The target was interleukin-20, a helical cytokine of the interleukin-10 family. The site was mostly helical, with some adjoining loop, and offered a hydrophobic patch bordered by polar and charged side chains. The binder was a nanobody. All structures and binding outcomes here came from computational prediction, not measurement.

Target sequence: MKGFGLAFGLFSAVGFLLWTPLTGLKTLHLGSCVITANLQAIQKEFSEIRDSVQAEDTNIDIRILRTTESLKDIKSLDRCCFLRHLVRFYLDRVFKVYQTPDHHTLRKISSLANSFLIIKKDLSVCHSHMACHCGEEAMEKYNQILSHFIELELQAAVVKALGELGILLRWMEEML

Starting nanobody: EVQLVESGGGLVQAGGSLRLSCVASGITIENSVTAWYRQPPGNERDWVATIHKTRVLYADSVKGRFTVSRDNAKNTLYLQMNSLEPEDTATYYCWDKKGDIWGQGTLVTVSS

This is the structural model for those sequences.
């Protein structure tokens, strides 16, 4: 097919070439805070390490990210604050701390960390403009996540939290 | 009745030190998860540190300057604050998971 049939569906040759680098950015709505992120790229990079990281997790009956089922269950004004704390939690307590001899996995975690640093920066702008309120509900749910994390041994907690990243990414996708 | 009561706040010059206390009553905090939070004037409450047994997590902004400890005999959580900066000015709160309760807070003012 000369017009990109089976491989790419409805895109023309010109449309395909122009679309792929620019179509990954999506807008997340977190109450008054609006940010952009390439969630598809982040999800793809996590998918490359997900199975191996989750296989390391021996505590299958426990969840760290269990205080809510969706960001939609949190008051609109508090969603930015909750996500801001979670992004900082993954950067400071998970990505930075996780250890493996597998260089491929380390490169993917570094790439995930770089993507989260961009998101952290955008959320900090919302916070500085008072669009990122930290109400009691947001802080309570974050407290519960920290409590679940610290109750596990450090290595077990880090492995489990990294394996649960898909839950956070799904919560973010629901904000599109 | 379950209570947390913070104390030890006050006015201190930049570079100084202060020790905050959080006395628990009606619950035993020895094996509970407990935490320090702070609320700068006109800003939102922000996480400082969390302790469970011997393991402590610190926010990056206070790591190396603040130390959390616990005296189980006195059922008291402490926050030792060293090398204080004007940005540390806030009302400091403690929280306990077992009681699911906050204290009333103690004000720390760091002057330049």
């Amino acid at each position: 097919m000369k017009g990109f049939g089976l491989a790419f569906g409805l895109f023309s040759a010109v449309g395909f070439l122009l679309w792929t680098p620019l179509t990954g950015l999506k807008t997340l709505h977190l109450g008054s805070c609006v940010i952009t992120a390439n969630l598809q790229a982040i999800q793809k990079e996590f998918s490359e390490i997900r199975d191996s990281v989750q296989a390391e997790d021996t505590n299958i009956d426990i969840r760290i990210l269990r205080t809510t089922e969706s960001l939609k269950d949190i008051k609109s004004l508090d969603r930015c604050c909750f996500l801001r704390h979670l992004v900082r939690f993954y950067l400071d307590r998970v990505f930075k701390v996780y250890q493996t001899p597998d260089h491929h996995t380390l490169r993917k975690i570094s790439s995930l960390a770089n993507s989260f640093l961009i998101i952290k920066k955008d959320l900090s702008v919302c916070h500085s403009h008072m669009a990122c309120h930290c109400g009691e509900e947001a802080m309570e749910k974050y407290n519960q996540i920290l409590s679940h994390f610290i109750e596990l041994e450090l290595q077990a907690a880090v492995v489990k939290a990294l394996g649960e990243l898909g839950i956070l990414l799904r919560w973010m996708e629901e904000m599109l | 009745e379950v209570q947390l009561v913070e104390s030890g706040g006050g006015l201190v010059q930049a570079g100084g030190s202060l020790r905050l206390s959080c006395v628990a009553s009606g619950i035993t905090i020895e094996n509970s998860v407990t935490a320090w939070y702070r609320q700068p004037p006109g800003n939102e409450r922000d996480w400082v540190a969390t302790i469970h047994k011997t393991r402590v997590l610190y926010a990056d902004s206070v790591k190396g300057r603040f130390t959390v400890s616990r005296d189980n005999a006195k059922n008291t959580l402490y926050l030792q604050m060293n090398s204080l900066e004007p940005e540390d000015t806030a009302t400091y709160y403690c929280w306990d998971k077992k009681g699911d309760i906050w204290g009333q807070g103690t004000l720390v003012t760091v002057s330049s």

Numbering is sequential along each chain and follows no antibody scheme. At the start, the binder's CDR2 gathered around target Ile150, CDR3 faced the helix from Glu140 to Glu151, and the framework reached Arg88, His127 and Cys134. Each candidate was made from the template, meaning the best design up to that point.

Where R55L was made in CDR2, the binder's predicted affinity fell sharply. Arg55 had rested against target Ile150 and Leu154 and hydrogen-bonded to the backbone of Leu152. With leucine, the binder could not be placed reliably. Leucine is hydrophobic like the stem of arginine but lacks its reach and its donor groups, which probably mattered here.

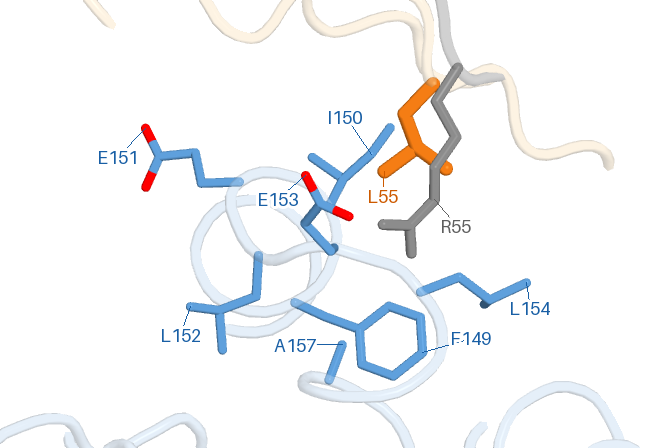
R55L is overlaid on the earlier pose near target Ile150, Leu152 and Leu154, with the old side chain gray, the new one orange and target residues blue. In every panel, a dashed line is a polar contact in that particular model; a bond that most other predictions lack is treated as absent in the text.

The H52F candidate's predicted affinity was higher than the template's. In CDR2, both histidine and phenylalanine lay against target Ile150 and Glu151, while binder Arg55 lost its contact with target Leu154. Since the partners of position 52 were unchanged, the likely explanation is that a less polar ring better suited Ile150 and the carbon stem of Glu151. This candidate became the template.

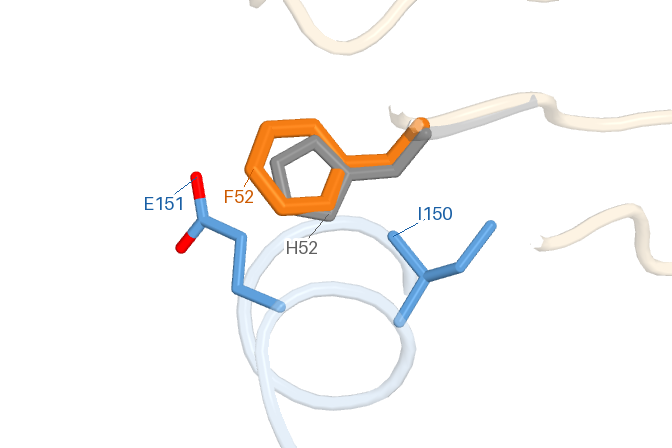
H52F is shown beside target Ile150 and Glu151.

The bottom line on L57V was much poorer predicted binding. Leu57, also in CDR2, had nestled against target Phe149 and Ile150, and the valine candidate had no dependable binding geometry. Valine is shorter and branches next to the backbone, so it may have failed to reach this patch despite being hydrophobic.

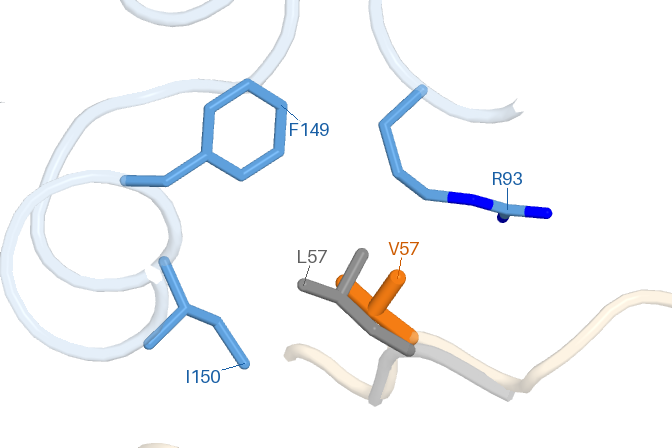
L57V is shown with target Arg93, Phe149 and Ile150.

Pairing F52V with L57F led to a large loss of predicted affinity. Binder Phe52 and Leu57 had together covered target Phe149, Ile150 and Glu151, and no trustworthy complex emerged after the swaps. Removing one ring could have left a gap, and adding another could have caused crowding, but the two effects could not be separated.

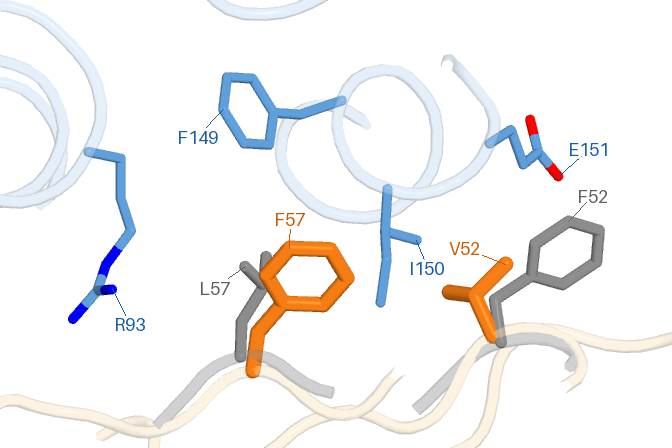
F52V and L57F are overlaid on the earlier pose near target Phe149, Ile150 and Glu151.

When F52L was modeled, the complex was strongly destabilized. The Phe52 ring had lain over target Ile150 and Glu151, whereas leucine left the binder's placement uncertain. Histidine and phenylalanine had both supported a complex, which suggests that a flat ring mattered here beyond simple hydrophobicity. The template kept Phe52.

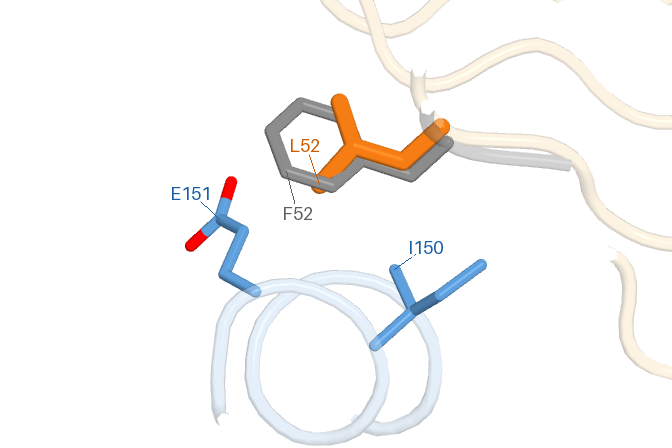
F52L is shown next to target Ile150 and Glu151.

Where R55K and V56I were made together, predicted affinity was roughly preserved. In the template, Arg55 hydrogen-bonded to the backbone of target Ile150 and Glu151. Lysine bonded to that of Ile150 and Leu152 and still leaned on Ile150, while binder position 56 only grazed Ile150 as either residue.

Elsewhere, binder Glu44 gained contacts with target His133 and Cys134, and binder Trp47 with target Tyr142, but binder Lys97 lost its hydrogen bond to target Ser147. Lysine apparently could stand in for arginine, as both are long, positive donors suited to the exposed carbonyls at a helix end. Neither swap was kept.

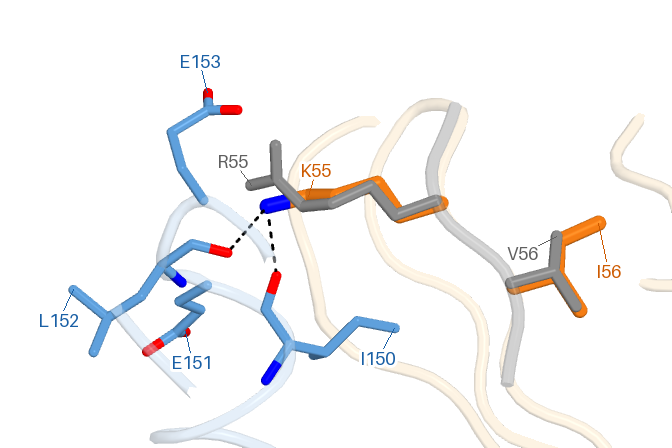
R55K and V56I are shown along target Ile150 to Glu153.

With R55F and L57V, predicted affinity was far lower than the template's. No convincing arrangement replaced the one in which binder Arg55 held the target backbone and Leu57 met target Phe149 and Ile150. L57V had already been damaging alone, so the share due to R55F was unclear, although a phenyl ring cannot supply arginine's hydrogen bonds.

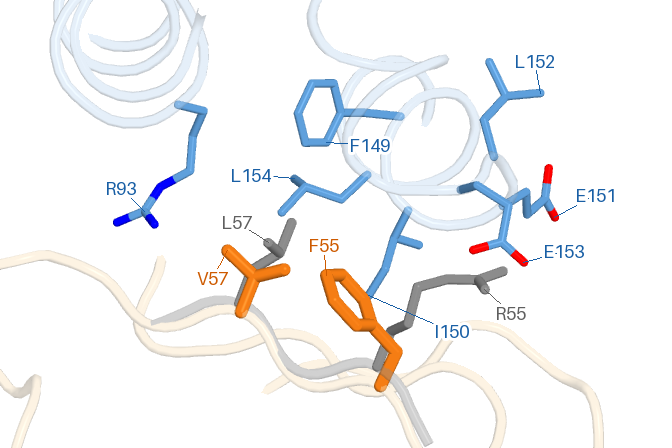
R55F and L57V are overlaid on the earlier pose near target Arg93 and Phe149 to Leu154.

For I29L with V33T, both in CDR1, the upshot was improved predicted binding. Position 29 had no persistent target contact before or after. Val33 had touched target Ser147, Ile150 and Glu151, while threonine stayed against Ser147 and hydrogen-bonded to Glu151. In the framework, binder Asn43 gained a hydrogen bond to target His127, and binder Glu44 engaged target His133 and the Cys134 backbone.

Threonine is close to valine in shape but offers a hydroxyl to the nearby carboxylate, a plausible benefit that this pair alone could not establish. Both swaps entered the template.

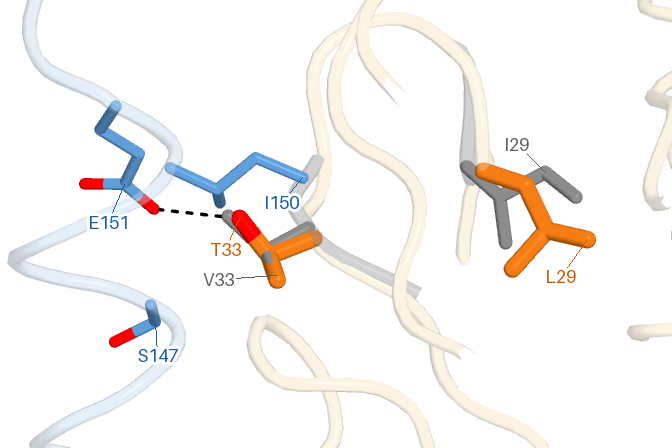
The V33T and I29L candidate is shown with target Ser147, Ile150 and Glu151.

Combining R55V with L57P brought a steep loss of predicted affinity. Arg55 had been bonding to the target backbone from Ile150 to Leu152, with Leu57 against target Phe149 and Ile150, and the candidate found no reliable position. Valine has no side-chain donor, and proline may have distorted the binder's strand as well as shortening its reach. Either could have been enough.

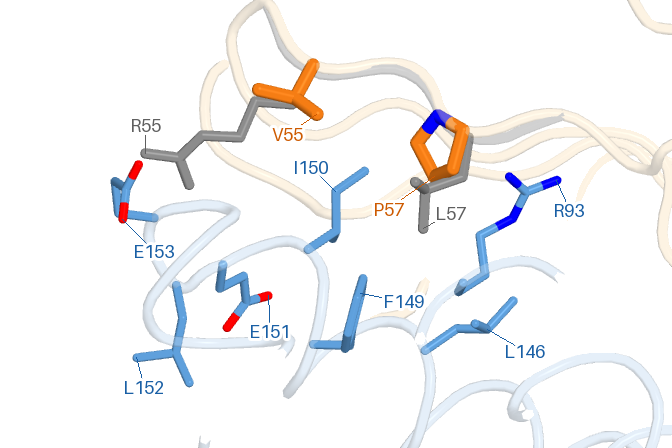
R55V and L57P are overlaid on the earlier pose near target Leu146 and Phe149 to Glu153.

When the reversal T33V was modeled, the complex was destabilized. Valine again touched target Ser147, Ile150 and Glu151, but the hydrogen bond to Glu151 was gone. Binder Asn43, Asp46 and Trp102 also lost their respective links to target His127, Arg84 and Met139. Because Leu29 stayed in place, this candidate isolated the benefit of Thr33, which was retained.

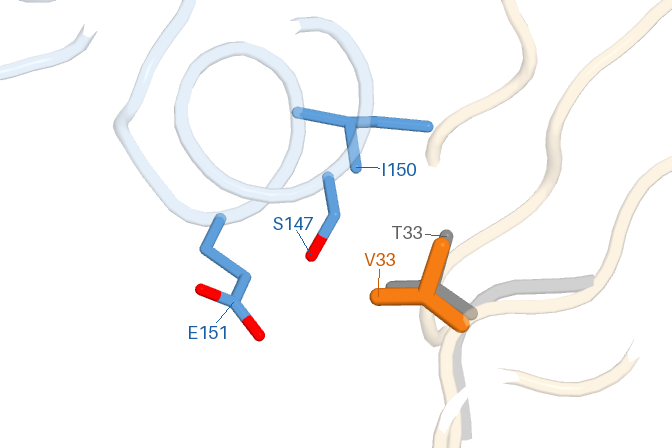
T33V is shown beside target Ser147, Ile150 and Glu151.

Where T34N and V56T were made, predicted affinity dropped. Binder position 34 had no lasting target contact in either form, and position 56 still only brushed target Ile150. Binder Arg55 lost its hydrogen bond to the backbone of target Leu152, perhaps through a shift in the loop, but the swapped residues' own contacts did not explain the result.

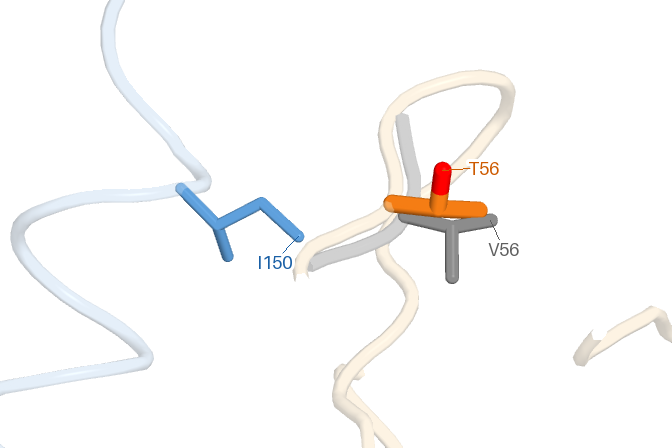
V56T is shown near target Ile150.

The candidate carrying T33A and R55K had a much lower predicted affinity than the template. Alanine still met target Ser147 but could not hydrogen-bond to Glu151. Lysine retained backbone bonds to target Ile150 and Leu152 but lacked the one to Glu151. Binder Tyr37 also left target Met139, and binder Asp46 lost its salt bridge to target Arg84.

Lysine had been tolerated alongside V56I, so the missing hydroxyl was the likelier cause, though the swaps may have compounded each other by both releasing Glu151.

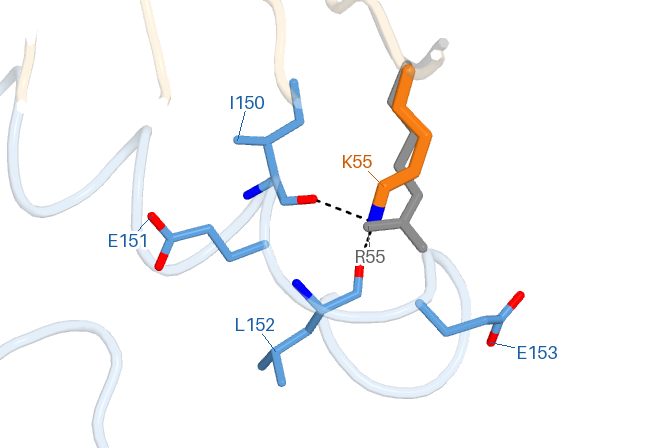
R55K is shown along target Ile150 to Glu153.

The bottom line on D100S in CDR3 was greatly improved predicted binding. Asp100 had held a negative charge close to target Glu140, and serine hydrogen-bonded to that same carboxylate. Binder Trp95 also gained a hydrogen bond to Glu140, and binder Thr50 and Leu57 settled against target Leu146, although binder Tyr37 lost contact with target Met139. Replacing repulsion with a small neutral donor probably let the binder sit more snugly along the helix. This candidate became the template.

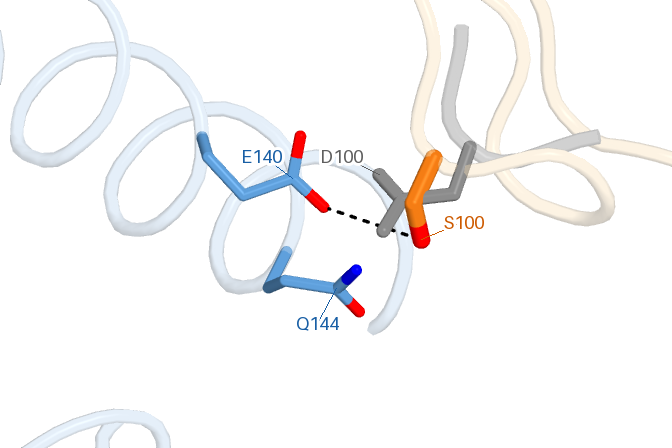
D100S is shown with target Glu140 and Gln144.

F52Y together with W95Y produced a large loss of predicted affinity. Tyr52 kept phenylalanine's contacts with target Ile150 and Glu151. In CDR3, Tyr95 still lay against target Glu140 and Asn143 but lacked tryptophan's hydrogen bond to Glu140. Binder Thr50 and Leu57 came away from target Leu146, while binder Arg55 gained a salt bridge to target Glu153. The lost bond was a plausible cause, but a cost from the extra hydroxyl at position 52 could not be excluded.

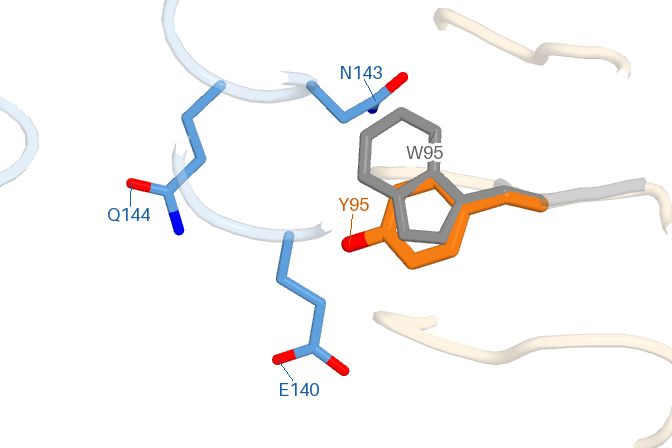
W95Y is shown beside target Glu140, Asn143 and Gln144.

When K97T was modeled, the complex was greatly destabilized. Lys97 in CDR3 had formed a salt bridge with target Glu151 and a hydrogen bond with Ser147. Threonine still touched Ser147 but made neither bond, presumably because it is short and uncharged. Binder Asn43, Trp47 and Thr50 lost their respective links to target His127, His85 and Leu146, while binder Tyr37 regained target Met139. The swap was dropped.

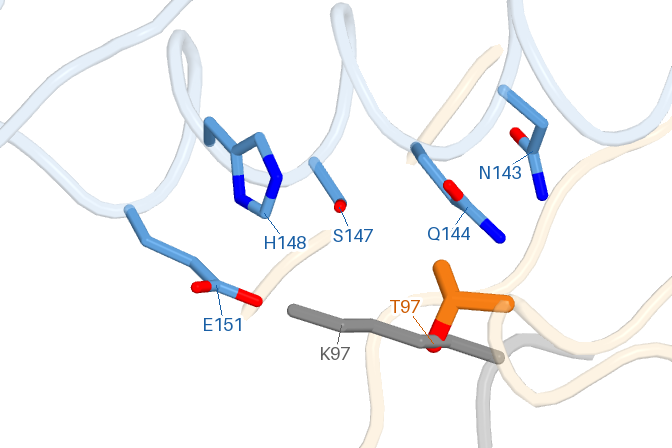
K97T is shown among target Asn143, Gln144, Ser147, His148 and Glu151.

The best design overall carried I29L, V33T, H52F and D100S. It was predicted to bind far better than the starting nanobody, and its interface was modeled with confidence.

Final nanobody: EVQLVESGGGLVQAGGSLRLSCVASGITLENSTTAWYRQPPGNERDWVATIFKTRVLYADSVKGRFTVSRDNAKNTLYLQMNSLEPEDTATYYCWDKKGSIWGQGTLVTVSS

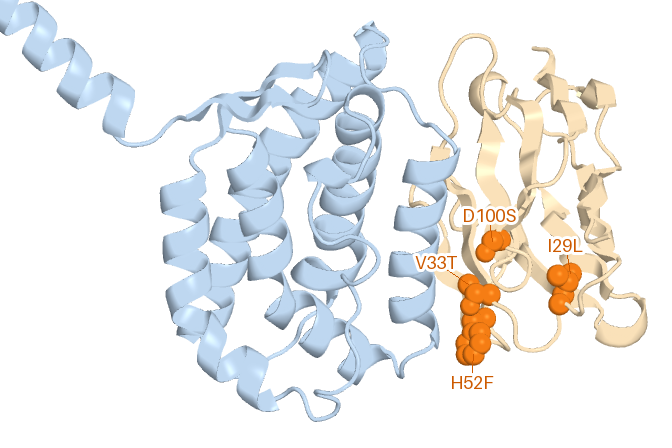
The final complex is shown with the target pale blue, the binder pale orange and the side chains changed from the start as orange spheres.

The predictions favored a binder that covered the target's Leu146, Phe149 and Ile150 patch with closely fitted side chains, notably phenylalanine at binder position 52 and leucine at 57. Position 55 called for a long, positive donor to the target backbone, either arginine or, in one setting, lysine. Around this core, the target's acidic residues were best met by donors and positive charge: binder Thr33 and Lys97 for Glu151, and binder Trp95 and Ser100 for Glu140. The binder's framework extended the interface through residues including Tyr37, Glu44, Asp46 and Trp47, which were never varied.

The predictions disfavored a negative charge at binder position 100, aliphatic replacements for the ring at 52, a shorter side chain at 57, hydrophobic residues at 55, and loss of the hydroxyl at 33 or the lysine at 97.